# Fitting an antibody to a UmuC domain

Our target is a UmuC domain-containing protein from Gammaproteobacteria. The site is mostly helical, bordered by loops and a bit of strand.

Target sequence: MNAFFCSIEQMDHPEWQGKPVGVTNGATGTCIITCSYEARAWGVCTGMRVNRAREICPGFTQIASRPERYAEVSANIMDALLAITPDLEVFSVDEAFLARIIHKKGRTSFNQLI

Starting antibody Fv: VH: EVQLVQSGRGLVRPGGSLRLSCAASGFTFSKYAMSWVRQGPGMGLEWVSTISDNSYFIYYVDSVKGRFTISRDNSKDTLFLHMTSLRAEDTAVYYCAKLDEFFFFGYYIDSWGQGTLVTVSS VL: DIVMTQSPSTLSASVGDRVTITCRASQSIHSYLAWYQQKPGKAPKLLMYKASNLHTGVPSRFSGSGSGTEFTLTISSLQTDDFATYYCQKMLGYPLTFGPGTKVEIK

Predicted starting complex, target first:
């Protein structure tokens, strides 16, 4: 699970774009399940405690996961890709590819994918 | 060939506890999310819980939150459901289910266990 | 939460008939729908995923279509082996919500 969840959160919350964020399981979770590319540059990683991430990463923000939102964004991206090339089934579209699309496109580009 | 072999039937009083198990073979268990799905007498199918391949993501239907605990032991290729505070409405056949994924977040069940009848009655 | 419904709840048909079962979602689920067949006393079996993709080993008389909120499962020529209850399932995220089922009875 690369930075997919975090890229969606940064797309939905422009104030977090370019900033170190980490997603936890619920608002009270203490274990980081994924983190943004910016946070990874400071050494934040999956499995790290939020308190440790705050120690090593200035401005680290904890975000509660939103799995229903992540599923909807994924479905919209798949629909958009199939509209561009109906024969897309052969290529492996992985999480890193989706995260890069979302990270580069932002909120405005997301609306264009629909 | 994928096989999901479940523990035998359980009979328990209301408020009681029971632990179901499901032994997997014929696939790399640690690469797949697993679910429990139940079916009450004469009823349709109801998803109960899912656990991710590494146990980082765990989901429950609202009616069982706080009472049921899904877990897995990847070294023994075994899925578990620990049920506590059982109620009459928990009476059902419980199916062990192997999830597969289409794209991201597109979940479906490609293999089912034989089912374990759980009866909760006084 | 997304609610799944099916129609009809029960249907009677003869061998050779074309049978169509409908599944509806309360909100768009795109093409993320699976179909299962269950015979009495047995575990369900996967028929189709992603609305129209036939699972390995399923006879070609089964087909699926639809997207958004309305989906159909069609059996082009009903066989005696097709007497069963059919469930749709929302594939898109959690929960894995099932429809209430459609029972197909052979006359």
């Amino acid at each position: 699970m690369n930075a997919f969840f975090c890229s969606i959160e940064q797309m939905d919350h422009p104030e977090w774009q370019g900033k170190p964020v980490g997603v936890t399981n619920g608002a009270t979770g203490t274990c980081i399940i994924t983190c943004s590319y910016e946070a990874r540059a400071w050494g934040v990683c999956t499995g790290m405690r939020v308190n440790r991430a705050r120690e090593i990463c200035p401005g680290f923000t904890q975000i509660a996961s939103r799995p229903e939102r992540y599923a909807e964004v994924s479905a919209n991206i798949m629909d958009a890709l199939l509209a561009i090339t109906p024969d897309l089934e052969v290529f492996s579209v992985d999480e890193a590819f989706l995260a890069r699309i979302i990270h580069k496109k932002g909120r405005t580009s997301f609306n264009q994918l629909i | 060939e994928v096989q999901l072999v479940q523990s035998g039937r359980g009979l328990v009083r209301p408020g009681g506890s029971l632990r179901l198990s499901c032994a997997a073979s014929g696939f790399t268990f640690s690469k797949y999310a697993m679910s429990w799905v139940r079916q009450g007498p004469g009823m349709g199918l109801e998803w109960v819980s899912t656990i991710s391949d590494n146990s980082y993501f765990i989901y429950y239907v609202d009616s069982v939150k706080g009472r049921f605990t899904i877990s897995r032991d990847n070294s023994k290729d075994t899925l578990f459901l620990h049920m506590t505070s059982l109620r009459a409405e928990d009476t059902a056949v419980y199916y062990c289910a192997k999830l597969d994924e289409f794209f991201f977040f597109g979940y479906y069940i490609d293999s089912w266990g034989q089912g374990t009848l759980v009866t909760v009655s006084s | 939460d997304i609610v799944m419904t099916q129609s009809p709840s029960t249907l009677s048909a003869s061998v050779g008939d074309r049978v169509t079962i409908t599944c509806r979602a309360s909100q768009s689920i795109h093409s993320y729908l699976a179909w299962y067949q269950q015979k009495p006393g047995k575990a369900p079996k996967l028929l189709m995923y992603k609305a129209s993709n036939l699972h390995t080993g399923v006879p070609s008389r089964f087909s699926g279509s639809g997207s958004g909120t309305e989906f159909t499962l069609t059996i082009s020529s009903l066989q005696t082996d097709d007497f069963a209850t059919y469930y749709c399932q929302k594939m898109l995220g959690y929960p894995l919500t099932f429809g209430p089922g459609t029972k197909v009875e052979i006359k």

Heavy- and light-chain residues carry the prefixes H: and L:, while target residues have none. Numbering is sequential along each chain. All structures and binding outcomes here are computed, and none is measured.

At the start, H:F103, H:F104 and H:F105 of CDR-H3 lie against the target's helices, CDR-H2 reaches I33 and P67, and the light chain meets A71, A75, N76 and D79. Each design is compared with the parent sequence, the best one so far.

## Design 1

How is predicted binding affected by H:F104->K, L:Y32->L, L:G93->M and L:Y94->G? Positively.

H:K104 keeps the backbone hydrogen bond to S74 and lies against D94 and E95, whose acidity may suit lysine. In CDR-L1, position 32 shifts from A75 to M78. In CDR-L3, methionine reaches F5 and P67 where glycine only grazed A71, while position 94 stays marginal. Added nonpolar contact may help, but we cannot credit any one substitution. All four enter the parent sequence.

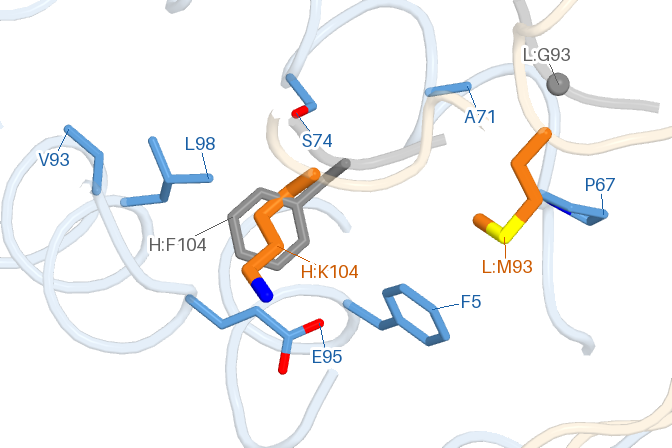
H:F104->K and L:G93->M near F5, P67, S74 and E95, with old side chains gray, new ones orange and target residues blue. Throughout, dashed lines are the polar contacts of just the one model drawn; the description keeps to bonds found in a majority of the models.

## Design 2

Is H:S52->R a neutral change for predicted binding? No, it's beneficial.

This CDR-H2 serine hardly reaches M1. Arginine, longer and positively charged, forms a salt bridge with E95, which probably explains the gain even as H:K104 leaves that glutamate. We carry H:R52 forward.

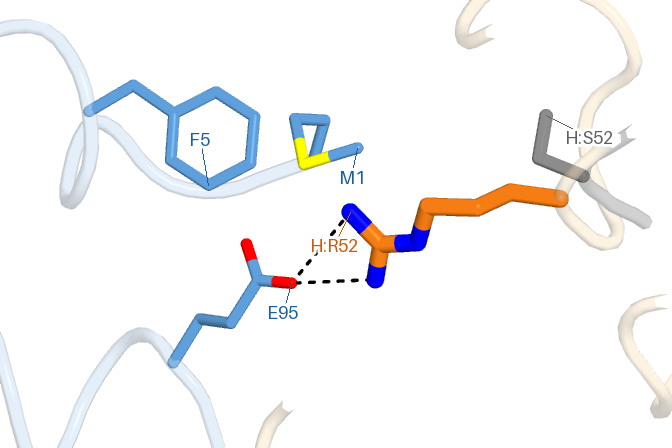
H:S52->R with M1, F5 and E95.

## Design 3

Would H:Y59->K help or hurt the modelled interaction? Hurt, and badly.

The CDR-H2 tyrosine rests against P67, and aromatic rings often pair well with proline. Lysine lacks that flat face. The variant has no reliable predicted pose, so this explanation is tentative. The parent sequence stands.

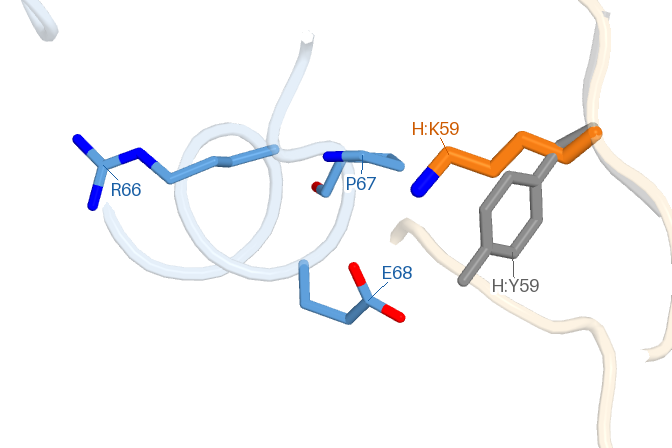
H:Y59->K overlaid on the parent's pose, near R66, P67 and E68.

## Design 4

What do H:Y56->P and H:G106->L do to predicted binding? They improve it.

In CDR-H2, proline gives up tyrosine's contact with G47 but retains C31, I33, T46 and the backbone hydrogen bond to N25. In CDR-H3, leucine covers A75 and M78 where glycine had no lasting contact. A stiffer loop or more buried nonpolar surface could account for the gain. Both substitutions join the parent sequence.

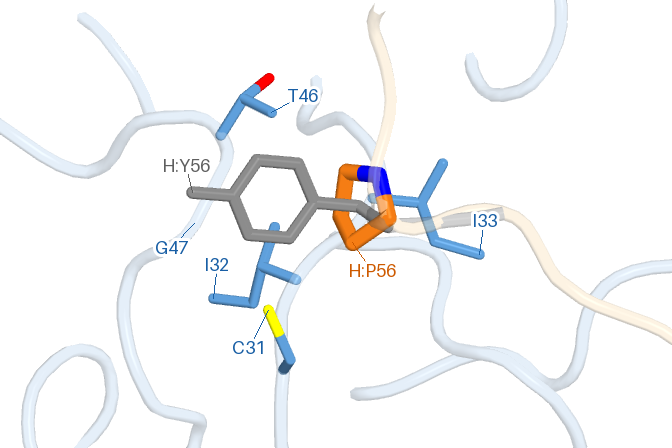
H:Y56->P with C31, I33, T46 and G47.

## Design 5

Is going back with H:R52->S and L:L32->Y neutral in the prediction? No, it's detrimental.

Serine loses the E95 salt bridge. Tyrosine trades M78 for A75 and a hydrogen bond to D79, while H:F103 slips away from L81 and L88. The loss fits arginine's benefit in design 2, though tyrosine may contribute. We keep neither.

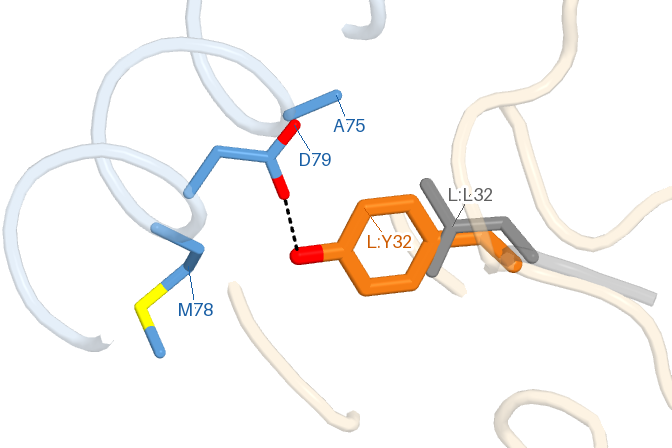
L:L32->Y with A75, M78 and D79.

## Design 6

Would H:S55->Y, H:P56->N, H:F102->S and H:F105->H be expected to help or hurt binding? Hurt, by a wide margin.

In the parent sequence, H:S55 just brushes I33, H:P56 sits against C31, I33 and T46, H:F102 covers M78 and L88, and H:F105 meets F4, F5, E95 and L98. Making three of these positions more polar plausibly undermines their packing, but no dependable pose emerges to show which matters. All four are dropped.

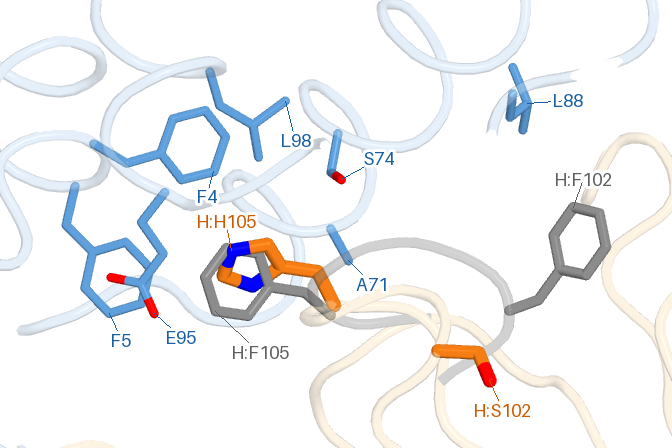
H:F105->H and H:F102->S overlaid on the parent's pose, near F4, F5, L88 and L98.

## Design 7

How does predicted binding respond to H:F103->V with L:L32->Y? Negatively.

H:F103 fills a largely hydrophobic pocket lined by S74, I77, M78, L81, L88, V93 and L98. Valine reaches only M78 and V93, suggesting it is too small. Tyrosine again exchanges M78 for A75 and D79, so the blame may be shared. The parent sequence stays.

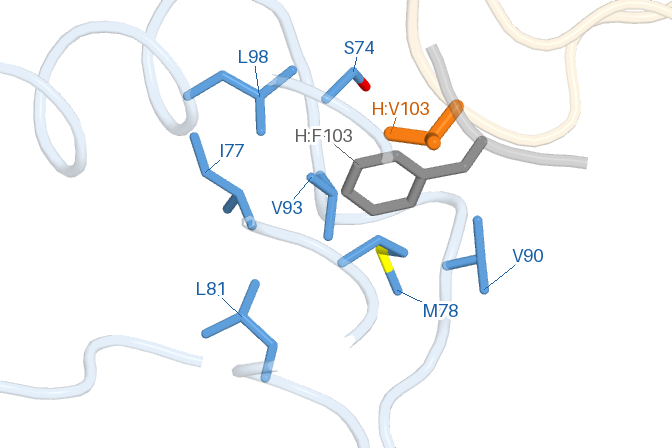
H:F103->V with I77, M78, L81, V93 and L98.

## Design 8

Is H:F105->I neutral as far as modelled binding goes? No, it's strongly detrimental.

Isoleucine is still hydrophobic, yet the complex can no longer be placed with confidence. The phenylalanine lies against the aromatic F4 and F5, as well as E95 and L98, so its reach and flat shape probably matter. We keep H:F105.

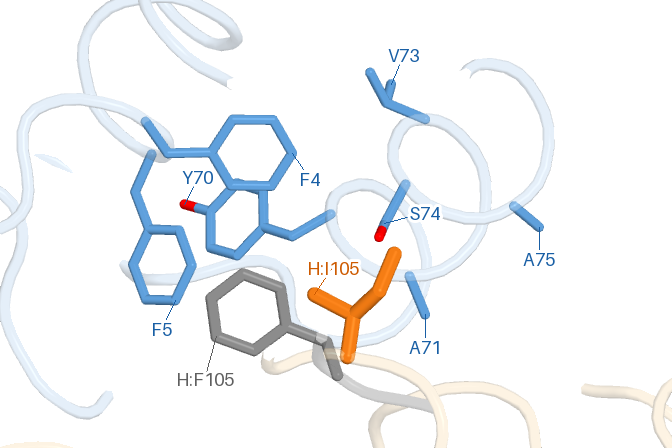
H:F105->I overlaid on the parent's pose, near F4, F5, Y70 and S74.

## Design 9

Would H:R52->S, H:P56->F, L:M93->G and L:G94->Y help or hurt predicted binding? Hurt, considerably.

Serine forfeits the E95 salt bridge, although H:K104 forms one instead. Phenylalanine keeps the backbone bond to N25 but swaps I33 for G47. Glycine abandons F5, P67 and Y70, and tyrosine at light position 94 adds little contact. The replacement bridge apparently cannot offset the combined losses, and nothing is carried forward.

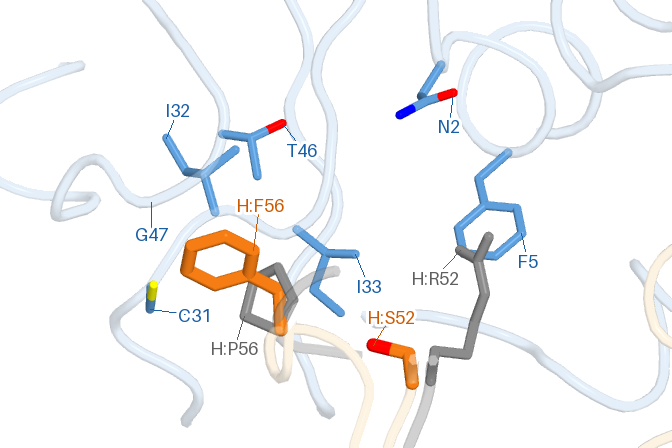
H:P56->F and H:R52->S with F5, C31, I33, T46 and G47.

## Design 10

How is computed binding affected by H:I58->N, H:F103->N, L:L32->V and L:M93->V? Very negatively.

H:I58 of CDR-H2 bonds to N25 through its backbone, which asparagine could also do. But asparagine at 103 is a poor match for a hydrophobic pocket, and the valines shorten the side chains that reach M78 and the F5, P67 and Y70 patch. Without a trustworthy pose, these remain suspicions. The parent sequence is unchanged.

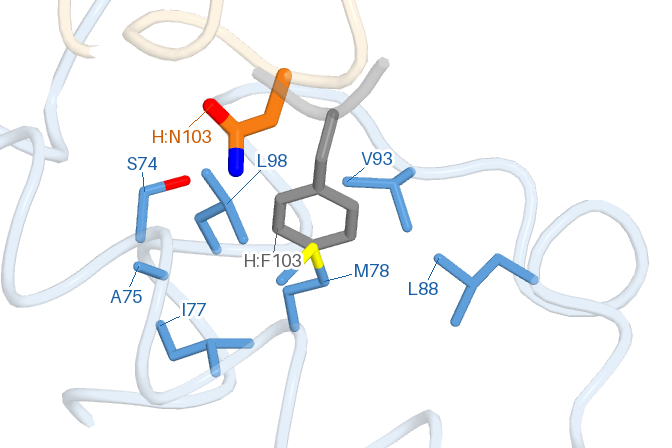
H:F103->N overlaid on the parent's pose, near I77, M78, L88 and L98.

## Design 11

Are H:K104->F and L:L92->F neutral for predicted binding? Yes, roughly neutral.

H:F104 keeps the backbone bond to S74 and the contact with L98, leaves D94, and picks up F4, F5 and E95. In CDR-L3, L:F92 extends from A71 to E72 and A75. Meanwhile H:R52 loses its salt bridge and H:F105 shifts toward P67, Y70 and A71. Gains and losses may cancel, and we stay with the parent sequence.

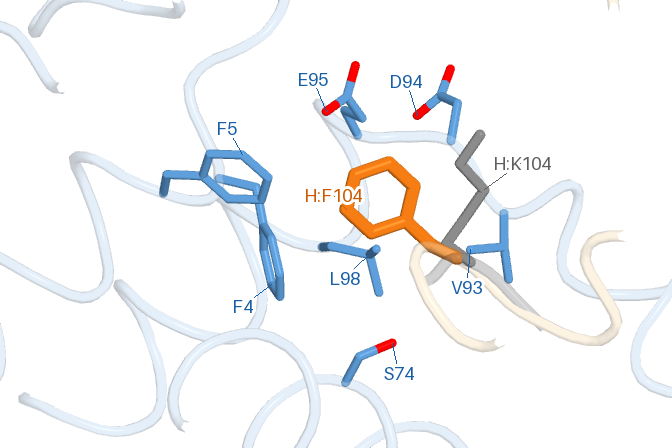
H:K104->F with F4, F5, S74, D94, E95 and L98.

## Design 12

Would L:G94->D and L:P95->I help or hurt the predicted interaction? Hurt, a great deal.

Aspartate touches P67, which glycine only skims, but brings negative charge near E68. Isoleucine largely loses proline's contact with E68, and H:F57 leaves P67. Charge repulsion or a reshaped CDR-L3 could be responsible. Neither substitution is kept.

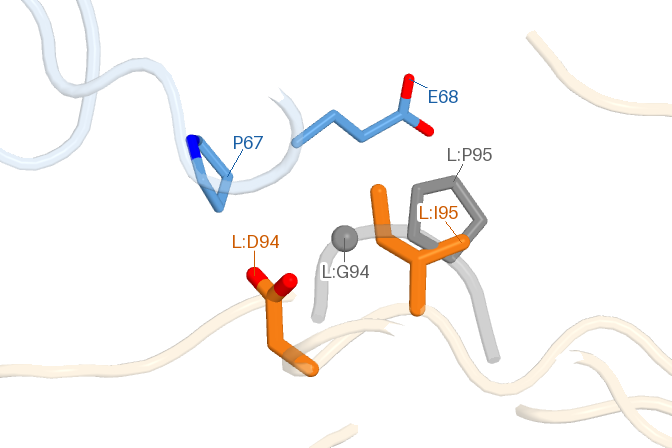
L:P95->I and L:G94->D with P67 and E68.

## Design 13

How is predicted binding affected by H:I58->K? It isn't, really.

The backbone hydrogen bond to N25 survives, although H:P56 loses contact with I33. A position that binds through its main chain can plausibly tolerate quite different side chains. With no clear gain, we retain isoleucine.

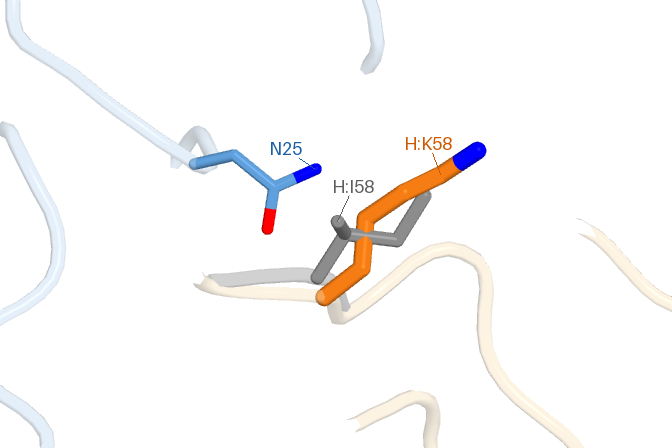
H:I58->K with N25.

## Design 14

Is H:F103->R a neutral change in the model? No, it's very detrimental.

Arginine touches M78 and V93 and hydrogen-bonds to the backbone of F91, but loses the rest of the pocket. H:L106 and L:K50 also let go of M78. The new bond seems poor compensation for putting a charge in hydrophobic surroundings. Phenylalanine stays.

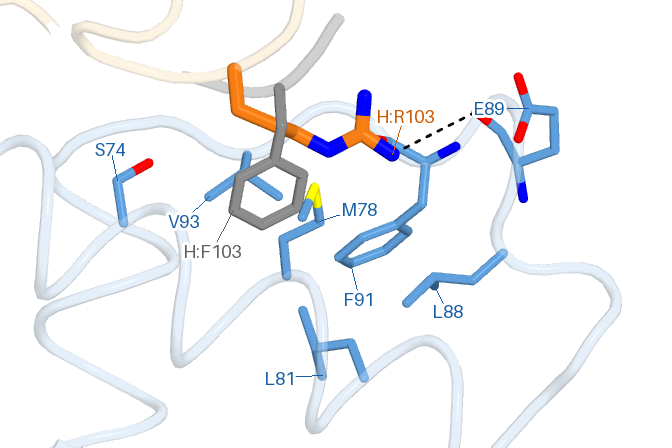
H:F103->R with M78, L81, L88, F91 and V93.

## Design 15

Would H:P56->F and H:F103->D be predicted to help or hurt? Hurt, severely.

No credible pose is found. Phenylalanine at 56 still allowed one in design 9, so suspicion falls mainly on aspartate, which is short, charged and costly to bury among I77, M78 and L98. We discard both.

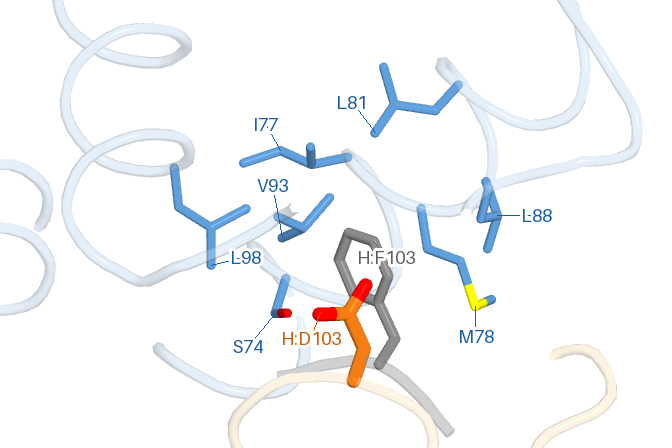
H:F103->D overlaid on the parent's pose, near I77, M78, L81 and L98.

## Design 16

What does H:F103->A do to expected binding? It weakens it greatly.

Of the whole pocket, alanine touches only M78, and H:L106, L:L32 and L:K50 all lose that methionine. Since alanine adds no charge, simply leaving the pocket empty appears costly and may loosen the neighboring contacts. The parent sequence holds.

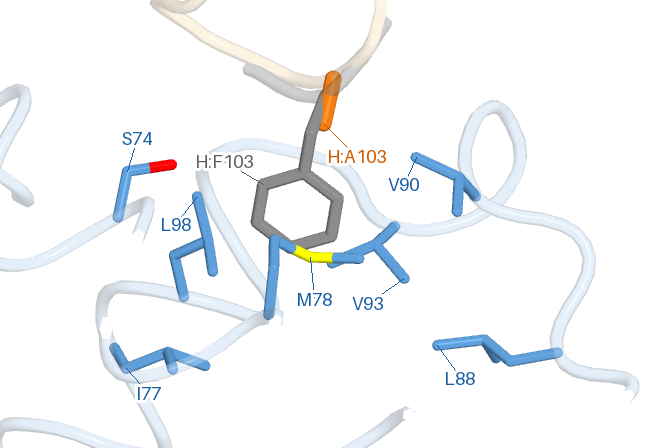
H:F103->A with I77, M78, L88, V93 and L98.

## Design 17

Are L:H30->Y and L:G94->S neutral for computed binding? No, they're markedly detrimental.

In CDR-L1, tyrosine stays on A75 but hydrogen-bonds to N76 where histidine bonds to D79. Serine, like glycine, scarcely meets P67 or E68. H:K104 loses D94 and H:L106 loses M78, yet these modest shifts do not readily explain so large a drop. Both are set aside.

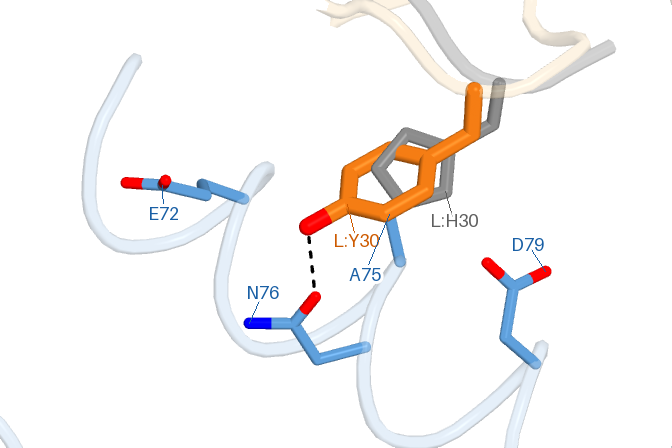
L:H30->Y with E72, A75, N76 and D79.

## What does this target want?

The best is design 4, predicted to bind far better than the start. It carries H:S52->R, H:Y56->P, H:F104->K, H:G106->L, L:Y32->L, L:G93->M and L:Y94->G.

Its sequence: VH: EVQLVQSGRGLVRPGGSLRLSCAASGFTFSKYAMSWVRQGPGMGLEWVSTIRDNSPFIYYVDSVKGRFTISRDNSKDTLFLHMTSLRAEDTAVYYCAKLDEFFKFLYYIDSWGQGTLVTVSS VL: DIVMTQSPSTLSASVGDRVTITCRASQSIHSLLAWYQQKPGKAPKLLMYKASNLHTGVPSRFSGSGSGTEFTLTISSLQTDDFATYYCQKMLMGPLTFGPGTKVEIK

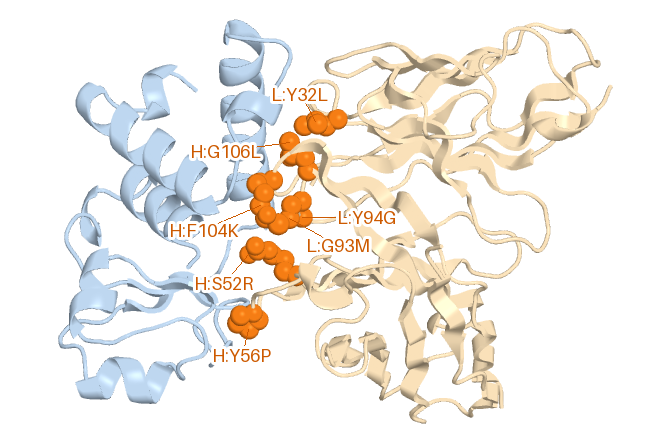
The final complex, with the target pale blue, the binder pale orange and side chains that differ from the start as orange spheres.

The predictions favor large aromatic side chains at the center: H:F103 in the pocket around I77, M78 and L98, and H:F105 against F4 and F5. Around them, they favor arginine at heavy position 52 to pair with E95, and tyrosine at heavy position 59. Nonpolar contacts from H:P56 near I33, H:L106 and L:L32 on M78, and L:M93 near P67 belong to favored combinations, though their separate contributions are unknown. Heavy position 58, and perhaps 104, can vary while the backbone hydrogen bonds to N25 and S74 persist.

The predictions disfavor small or charged residues at heavy position 103, isoleucine at 105 and lysine at 59. With less certainty, because they were only replaced in combinations, L:H30, L:G94 and L:P95 are also best left in place.